The target is an RHS repeat protein from the Patescibacteria group, possibly just one domain of it. The site is a surface of strands and adjoining loops, where exposed tryptophans sit among many charged and polar side chains.

Target sequence: MNRDMPPTGDNSENQGETEANFEIYTAPEITEGIQENIKTTENGQPLKKEITDTNGNVIYRESQWYQQDQEPAPDTLAGHRQQFFGYDDQGRQIEELGQTLSTQKGDSKHENQWRINTKYGEGESKIQTGIIESGADAGHAWRITRDVYKDFGNGRRILIETNEILEQGQNPEKPIAGPVSQKLKFFDGHKWLGDKTKNMQTGEETENLAANVKQLPNWSE

Starting minibinder, 91 residues: MIFFPFPPFFLFQFLSIRDFKRMFRLAREYFRELRESDLSREEQREEAEEFFDHFYYAFPYKLANVRDEDEFDQLLALYQRFGRLYRRFLR

Co-folded model of the target and the binder:
């Protein structure tokens, strides 16, 4: 089950933050069986927090980064990312709600709020759609699909993963609508062997091999 | 002095983690050569600040846009190493 986001205005009072502080969403409440894992910088400032439900699924993640010309401190906070995750009954991620707020030296700000939904079909198929709902890149939307391209039996198969931009949105620096990439992913059971990727803008093809794999298999059809 | 011009800010969002790792290596060489130069310490700091400004906008922008968690963690680690490199040089 996914937590509501954004919480009401309770996050508007972020005490002790810098003048460039962001509006920060309220993290989920820690209850019995819920685990919290925190990483800090060497001098003890927050760096990453994950909250994990009783099934071992991360339901919340938070990350921070600090102005690079100063030591980490509350008043040198340069960015904050928050993510909320929802899962189906099988423990597969079906929803992500997220926010990134950042500043640069001076007054430049870059912030986005997004929603990502994933639907799973039969077998290994899935469709993931994402949209930046507000912020600098508002309206930018994408879709990533995964299907079985060819099944050779005994766990040997090739999955095809397509990435396309559905909408450029308001930021002209984001990619325009259209295909981005097509990837053939080679698996032998649970073992990923590598990928072949086609850049749909240029037609260029590349290979990426798993460790200790010398070449992608040429399985008989 | 070996200098490698960094790409314009608007192109940083298209750079891979491998590109950022390469830029960090080049930055480390640049600061070392600058420290060993015949410039005064004040001049060295001025040059370092000008050089560092190329990164000041790029890393936060990229961090705000990365979706893959493993890539984000690697980029954040580089971001912190860059900060430490720069602060160490300024001392």
């Amino acid at each position: 089950m996914n937590r509501d986001m954004p919480p009401t205005g309770d996050n508007s009072e972020n005490q002790g933050e810098t003048e460039a502080n962001f509006e920060i969403y309220t993290a989920p409440e820690i209850t019995e069986g819920i685990q919290e894992n925190i990483k800090t910088t060497e001098n003890g400032q927050p760096l990453k927090k994950e909250i994990t439900d009783t099934n071992g699924n991360v339901i919340y993640r938070e990350s921070q980064w600090y102005q690079q010309d100063q030591e980490p401190a509350p008043d040198t906070l340069a960015g904050h990312r928050q993510q909320f995750f929802g899962y189906d009954d099988q423990g597969r991620q079906i929803e992500e709600l997220g926010q990134t707020l950042s500043t640069q030296k001076g007054d430049s700000k870059h912030e986005n709020q997004w929603r990502i939904n994933t639907k799973y079909g039969e077998g290994e198929s899935k469709i993931q759609t994402g949209i930046i709902e507000s912020g600098a890149d508002a309206g930018h939307a994408w879709r990533i699909t995964r299907d079985v391209y060819k099944d050779f039996g005994n766990g040997r198969r090739i999955l095809i993963e397509t990435n396309e931009i559905l909408e450029q949105g308001q930021n002209p620096e984001k990619p325009i609508a259209g295909p981005v990439s097509q990837k053939l992913k080679f698996f032998d059971g649970h073992k990923w062997l590598g990928d072949k990727t086609k850049n749909m803008q240029t037609g260029e093809e590349t290979e990426n091999l798993a460790a200790n794999v010398k070449q992608l298999p040429n399985w008989s059809e | 002095m070996i200098f490698f011009p960094f790409p314009p800010f608007f192109l940083f969002q298209f750079l891979s983690i491998r590109d950022f790792k390469r830029m960090f290596r080049l930055a480390r060489e640049y600061f070392r050569e600058l420290r060993e130069s015949d410039l005064s310490r004040e001049e060295q700091r001025e040059e370092a600040e000008e050089f560092f400004d190329h990164f000041y906008y790029a890393f936060p922008y990229k961090l705000a846009n990365v979706r893959d968690e493993d890539e984000f963690d690697q980029l954040l680690a580089l971001y912190q190493r860059f900060g430490r490199l720069y602060r160490r040089f300024l001392r």

Every structure and effect on binding described here is computed, not measured. Initially, binder helix 4 lies across target L47, K48, W65 and the Q68 to E71 loop, while helix 3 reaches target Q104, K105 and H110. Each variant is built on and compared with the working design, the best so far, and its edits carry forward only if it does better.

A58->L with F72->V and Y86->G appears to impair predicted binding severely, leaving no reliable pose. On helix 4, F72 had covered target S63, W65 and R81, and Y86 had met target D69, while A58 had no steady contact. Losing the rings is the likely problem.

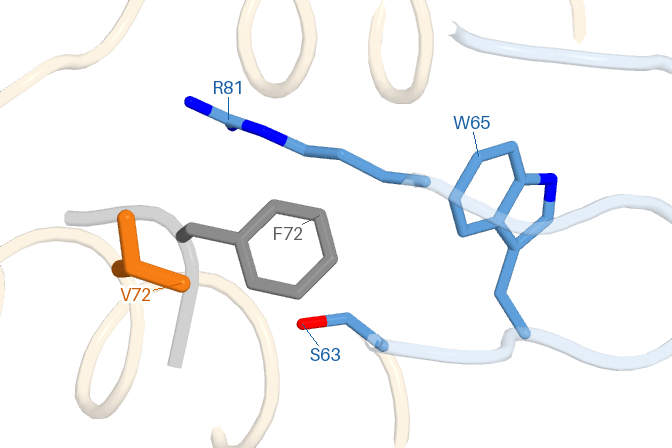
F72->V beside target S63, W65 and R81, with the old side chain gray, the new one orange and target residues blue. In every panel, a dashed line is a polar contact in that particular model; only those that persist from model to model count as bonds in the text.

If the binder is given I2->S and E47->I, it is predicted to bind worse. Neither the loop position nor the helix 3 position steadily touches the target, before or after. Binder R87 loses a hydrogen bond to the target's Q70 backbone, but the contacts don't show why.

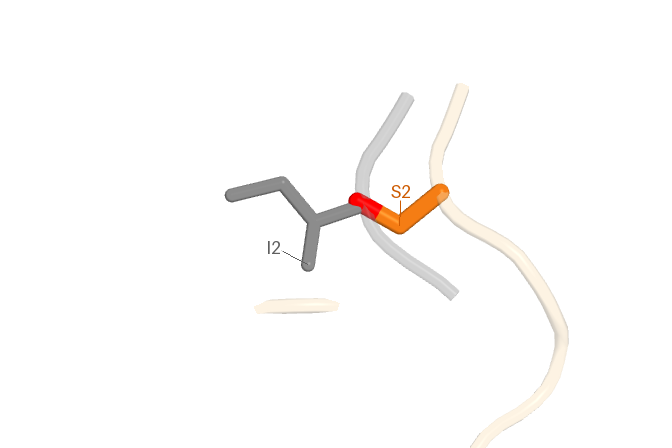
I2->S, with the old binder laid onto the new pose and no target residue close enough to draw.

E69->D with F72->I seems to hurt modelled binding badly, and no dependable pose emerges. Binder E69, on helix 4, had formed salt bridges with target K48, R61 and R81. Aspartate may be too short for these, and isoleucine lacks a flat face for target W65.

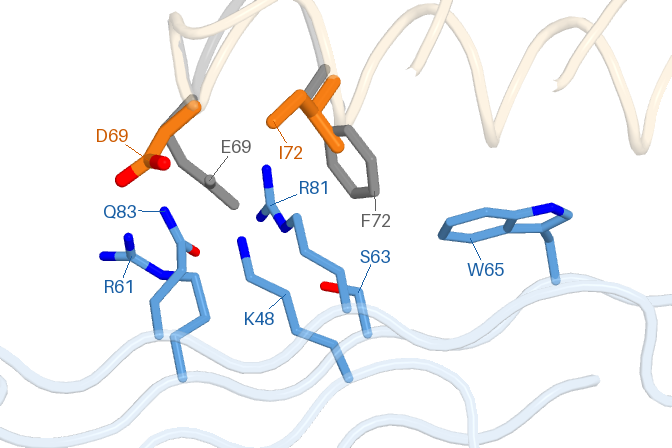
E69->D and F72->I laid onto the earlier pose, with target K48, R61, S63, W65, R81 and Q83.

A64->I with R87->L appears to leave predicted binding about the same. On helix 3, I64 keeps target T100 and adds H110. On helix 4, L87 still touches target D69 and Q70 but loses arginine's backbone hydrogen bonds and salt bridge to target E71. Gain and loss may cancel, or both may be small.

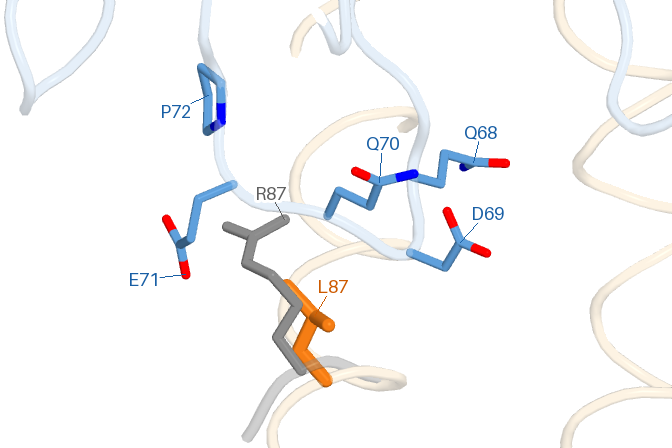
R87->L beside target Q68, D69, Q70, E71 and P72.

Given F72->I and D73->V, the binder is expected to bind far worse, and it cannot be placed reliably. The edits remove the ring against target W65 and a salt bridge to target K48. Replacing F72 is common to all three collapses so far, which implicates it without isolating it.

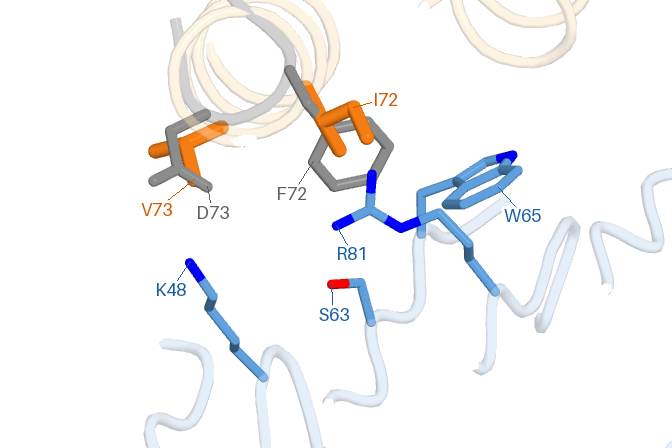
F72->I and D73->V laid onto the earlier pose, with target K48, S63, W65 and R81.

F14->Y with R18->E and F82->H seems to help predicted binding, and this becomes the working design. Two previously unengaged positions now reach the target: Y14 on helix 1 meets target P175, V180 and Q201, and E18 on helix 2 meets target E207 and N208. Binder Q13 gains a hydrogen bond to target K174, while position 82 still only grazes target Q68. The wider footprint plausibly explains the gain.

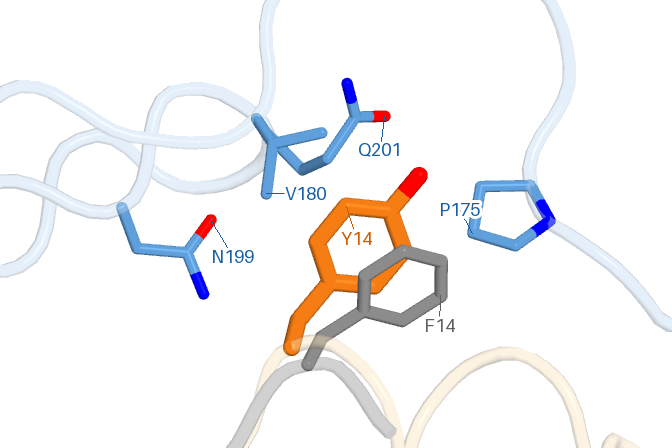
F14->Y, with the old binder laid onto the new pose, beside target P175, V180, N199 and Q201.

F9->Q with L63->V appears to impair computed binding. Position 9 on helix 1 only brushes target E173 either way, but on helix 3 the shorter valine loses leucine's contact with target W65. That may be the main cost, although binder Q13 also lets go of target K174.

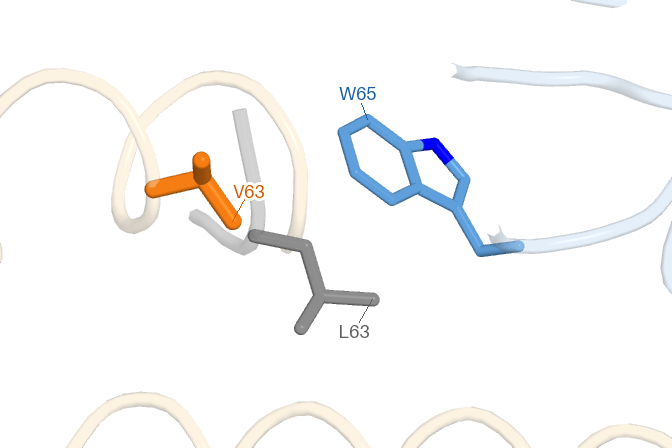
L63->V beside target W65.

With Y57->E, A64->P and E69->K, the binder is predicted to bind far worse, with no trustworthy pose. Y57 had rested on target K105, and A64 had skimmed target W65, T100 and S102. Proline could distort helix 3, and lysine would probably repel the target's K48, R61 and R81.

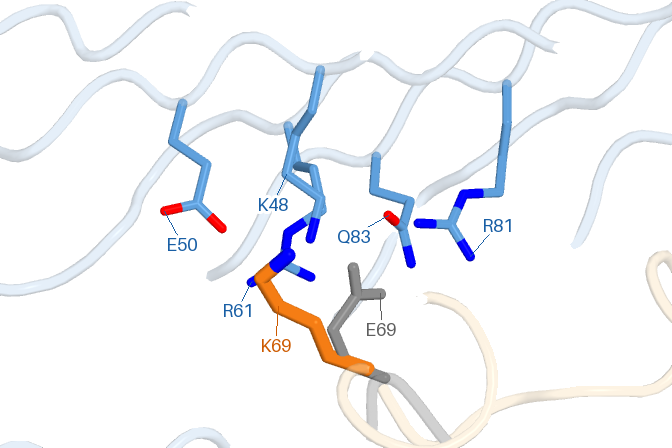
E69->K laid onto the earlier pose, with target K48, E50, R61, R81 and Q83.

Q13->E with P60->G seems to help modelled binding, and both edits are kept. On helix 1, glutamate turns the hydrogen bond with target K174 into a salt bridge. G60 lightly touches target W65 and Q104, where proline had no steady contact. The charge pair may help, as may relieving strain in helix 3.

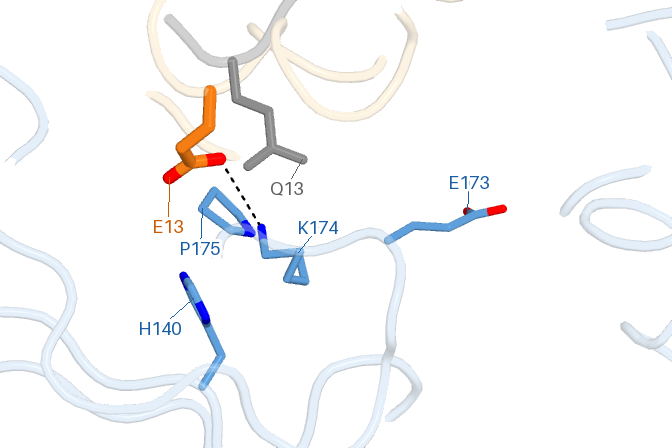
Q13->E beside target H140, E173, K174 and P175.

V66->D with R67->M appears to have little effect on predicted binding. In this binder loop, D66 turns a glancing contact with target R81 into a backbone hydrogen bond, and M67 extends from target W114 to I116 and W142. Binder E69 loses its salt bridge to target K48, perhaps offsetting those gains.

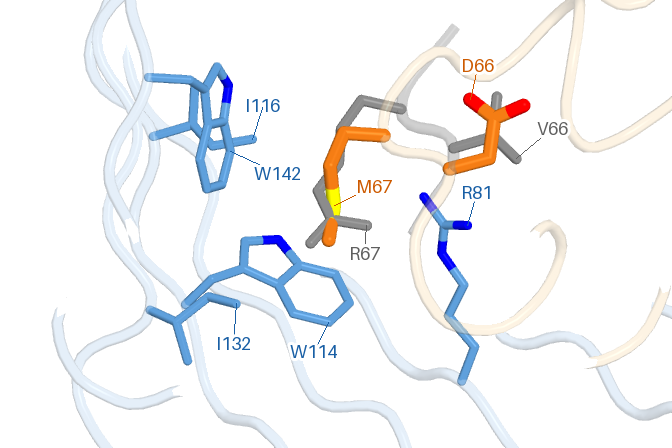
R67->M and V66->D beside target R81, W114, I116, I132 and W142.

If the binder receives Y56->P and R87->V, it is expected to bind worse. Y56 had spanned target Q67, Q68, Q104 and K105, whereas proline keeps only Q68 and may bend helix 3. V87 gives up arginine's polar bonds to the target's Q68 to E71 loop. Either loss could contribute.

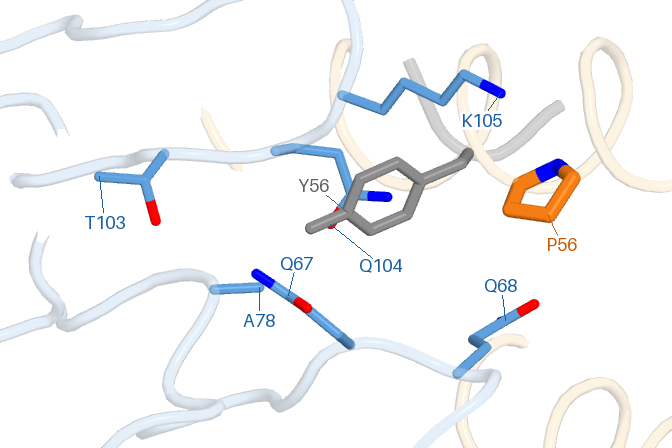
Y56->P beside target Q67, Q68, A78, T103, Q104 and K105.

D68->S with Y79->E seems to hurt computed binding greatly. Binder loop position 68 has no steady contact in either form. Y79 on helix 4 had lain against target W65, Y66 and Q68, hydrogen bonding with the latter two. Glutamate retains only packing against target Q68, making it the likelier cause.

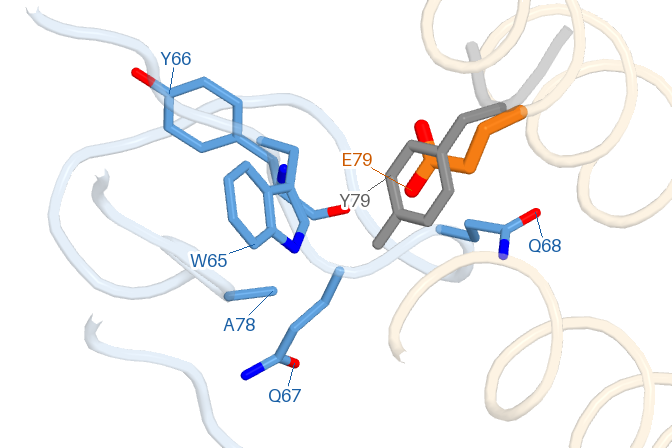
Y79->E beside target W65, Y66, Q67, Q68 and A78.

F52->T with R87->L appears to impair predicted binding. On helix 3, threonine hardly reaches target Q68, which phenylalanine had covered. L87 again lacks arginine's polar bonds, and binder L76 and Q80 leave target L47. Since R87->L was tolerated earlier, suspicion falls on threonine, unless A64->I had been compensating.

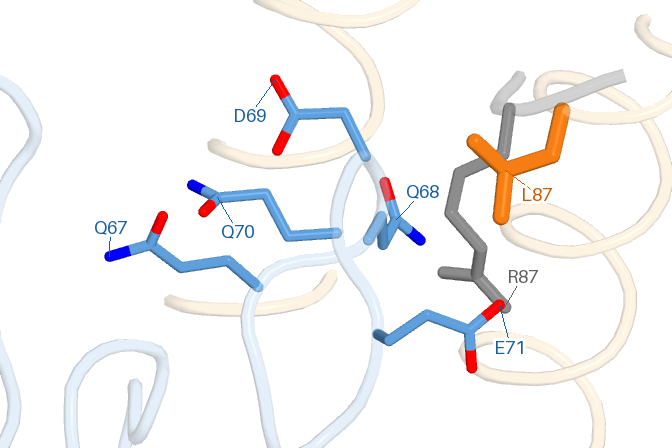
R87->L beside target Q67, Q68, D69, Q70 and E71.

Given E18->V and Y79->I, the binder is predicted to bind worse. V18 keeps target T206 and E207 and adds N208, but I79 loses target W65, Y66 and the tyrosine's hydrogen bonds. Hydrophobicity alone apparently cannot replace that ring and hydroxyl.

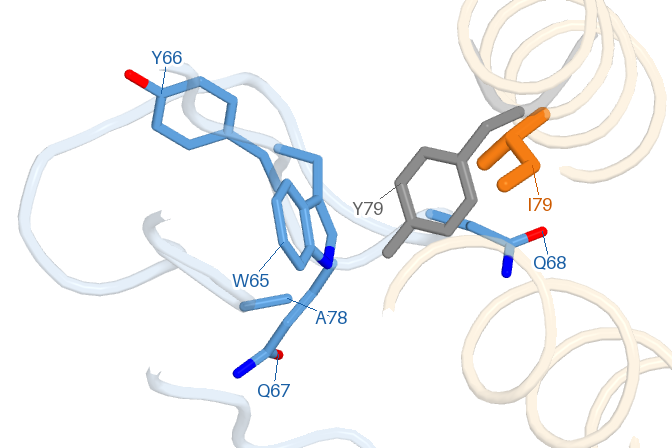
Y79->I beside target W65, Y66, Q67, Q68 and A78.

Y56->Q with V66->T seems to help predicted binding, and both join the working design. Q56 trades broad packing for hydrogen bonds to target Q67 and the Q68 backbone, which plausibly suits this polar loop. T66, like valine, only grazes target R81. Binder Y14 also gains a hydrogen bond to target Q201.

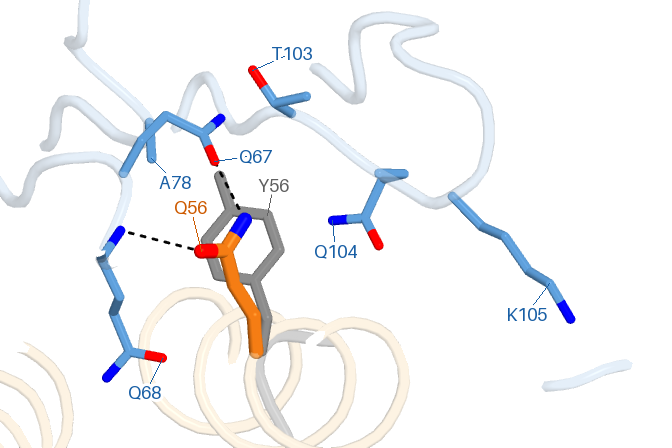
Y56->Q beside target Q67, Q68, A78, T103, Q104 and K105.

Y14->F with G60->V and R67->I appears to impair modelled binding severely. F14 keeps its packing but loses hydrogen bonds to target N199 and Q201. V60 brushes target A78 and S102 to Q104 as well as W65, possibly crowding a spot where glycine fits. I67 keeps target I116 and W142 but drops a charge. The contacts don't single out one cause.

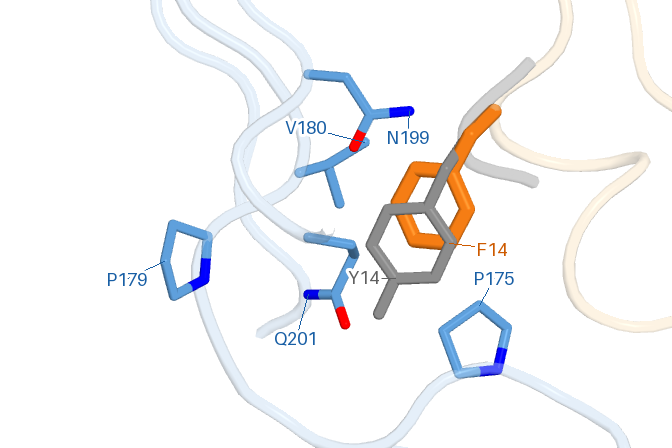
Y14->F beside target P175, P179, V180, N199 and Q201.

If the binder is given I17->V and F52->V, it is expected to bind better, so both are kept. Position 17 on helix 2 still skims target N208, and V52 keeps target Q68 while losing D69. Elsewhere, binder S16 and Y61 pick up target T197 and H110, respectively. The smaller side chains may let the binder settle differently, as their own contacts don't explain the gain.

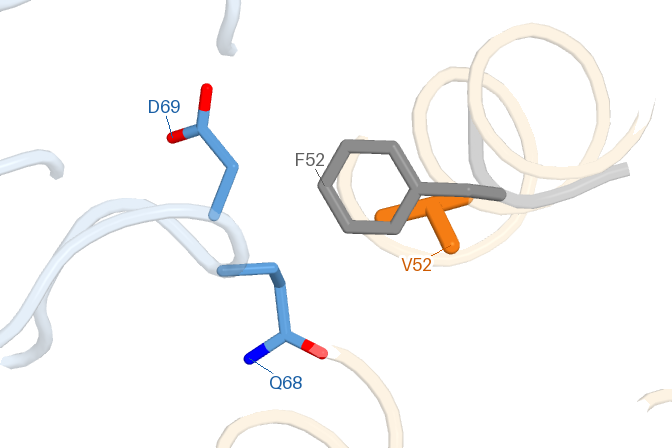
F52->V beside target Q68 and D69.

That variant is the best overall, with a confidently modelled interface and predicted binding far better than the start. It carries Q13->E, F14->Y, I17->V, R18->E, F52->V, Y56->Q, P60->G, V66->T and F82->H.

Final sequence: MIFFPFPPFFLFEYLSVEDFKRMFRLAREYFRELRESDLSREEQREEAEEFVDHFQYAFGYKLANTRDEDEFDQLLALYQRHGRLYRRFLR

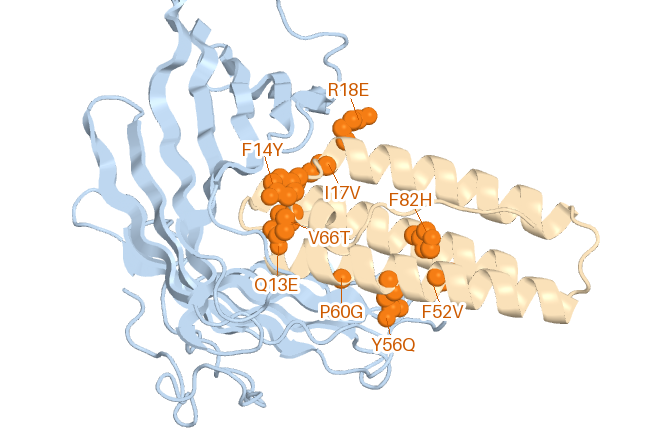
The final complex, with the target pale blue, the binder pale orange and side chains that differ from the start as orange spheres.

Because edits always came in groups, preferences at single positions are inferences. The predictions favor a core around target W65: aromatic F72, tyrosine at binder position 79 to pack and bond to the target backbone, and leucine's reach at 63. Beside it, they favor glutamate at 69, facing target K48, R61 and R81.

At the edges, they favor matched polar groups: binder E13 for target K174, Y14 for target P175 and Q201, and Q56 for target Q67 and Q68. Glycine suits binder position 60 and valine suffices at 52, while the evidence for arginine at 67 and 87 is mixed. They disfavor branched aliphatic replacements for the binder's core rings, an acid at 79, a shortened or positive side chain at 69, and new prolines in helix 3.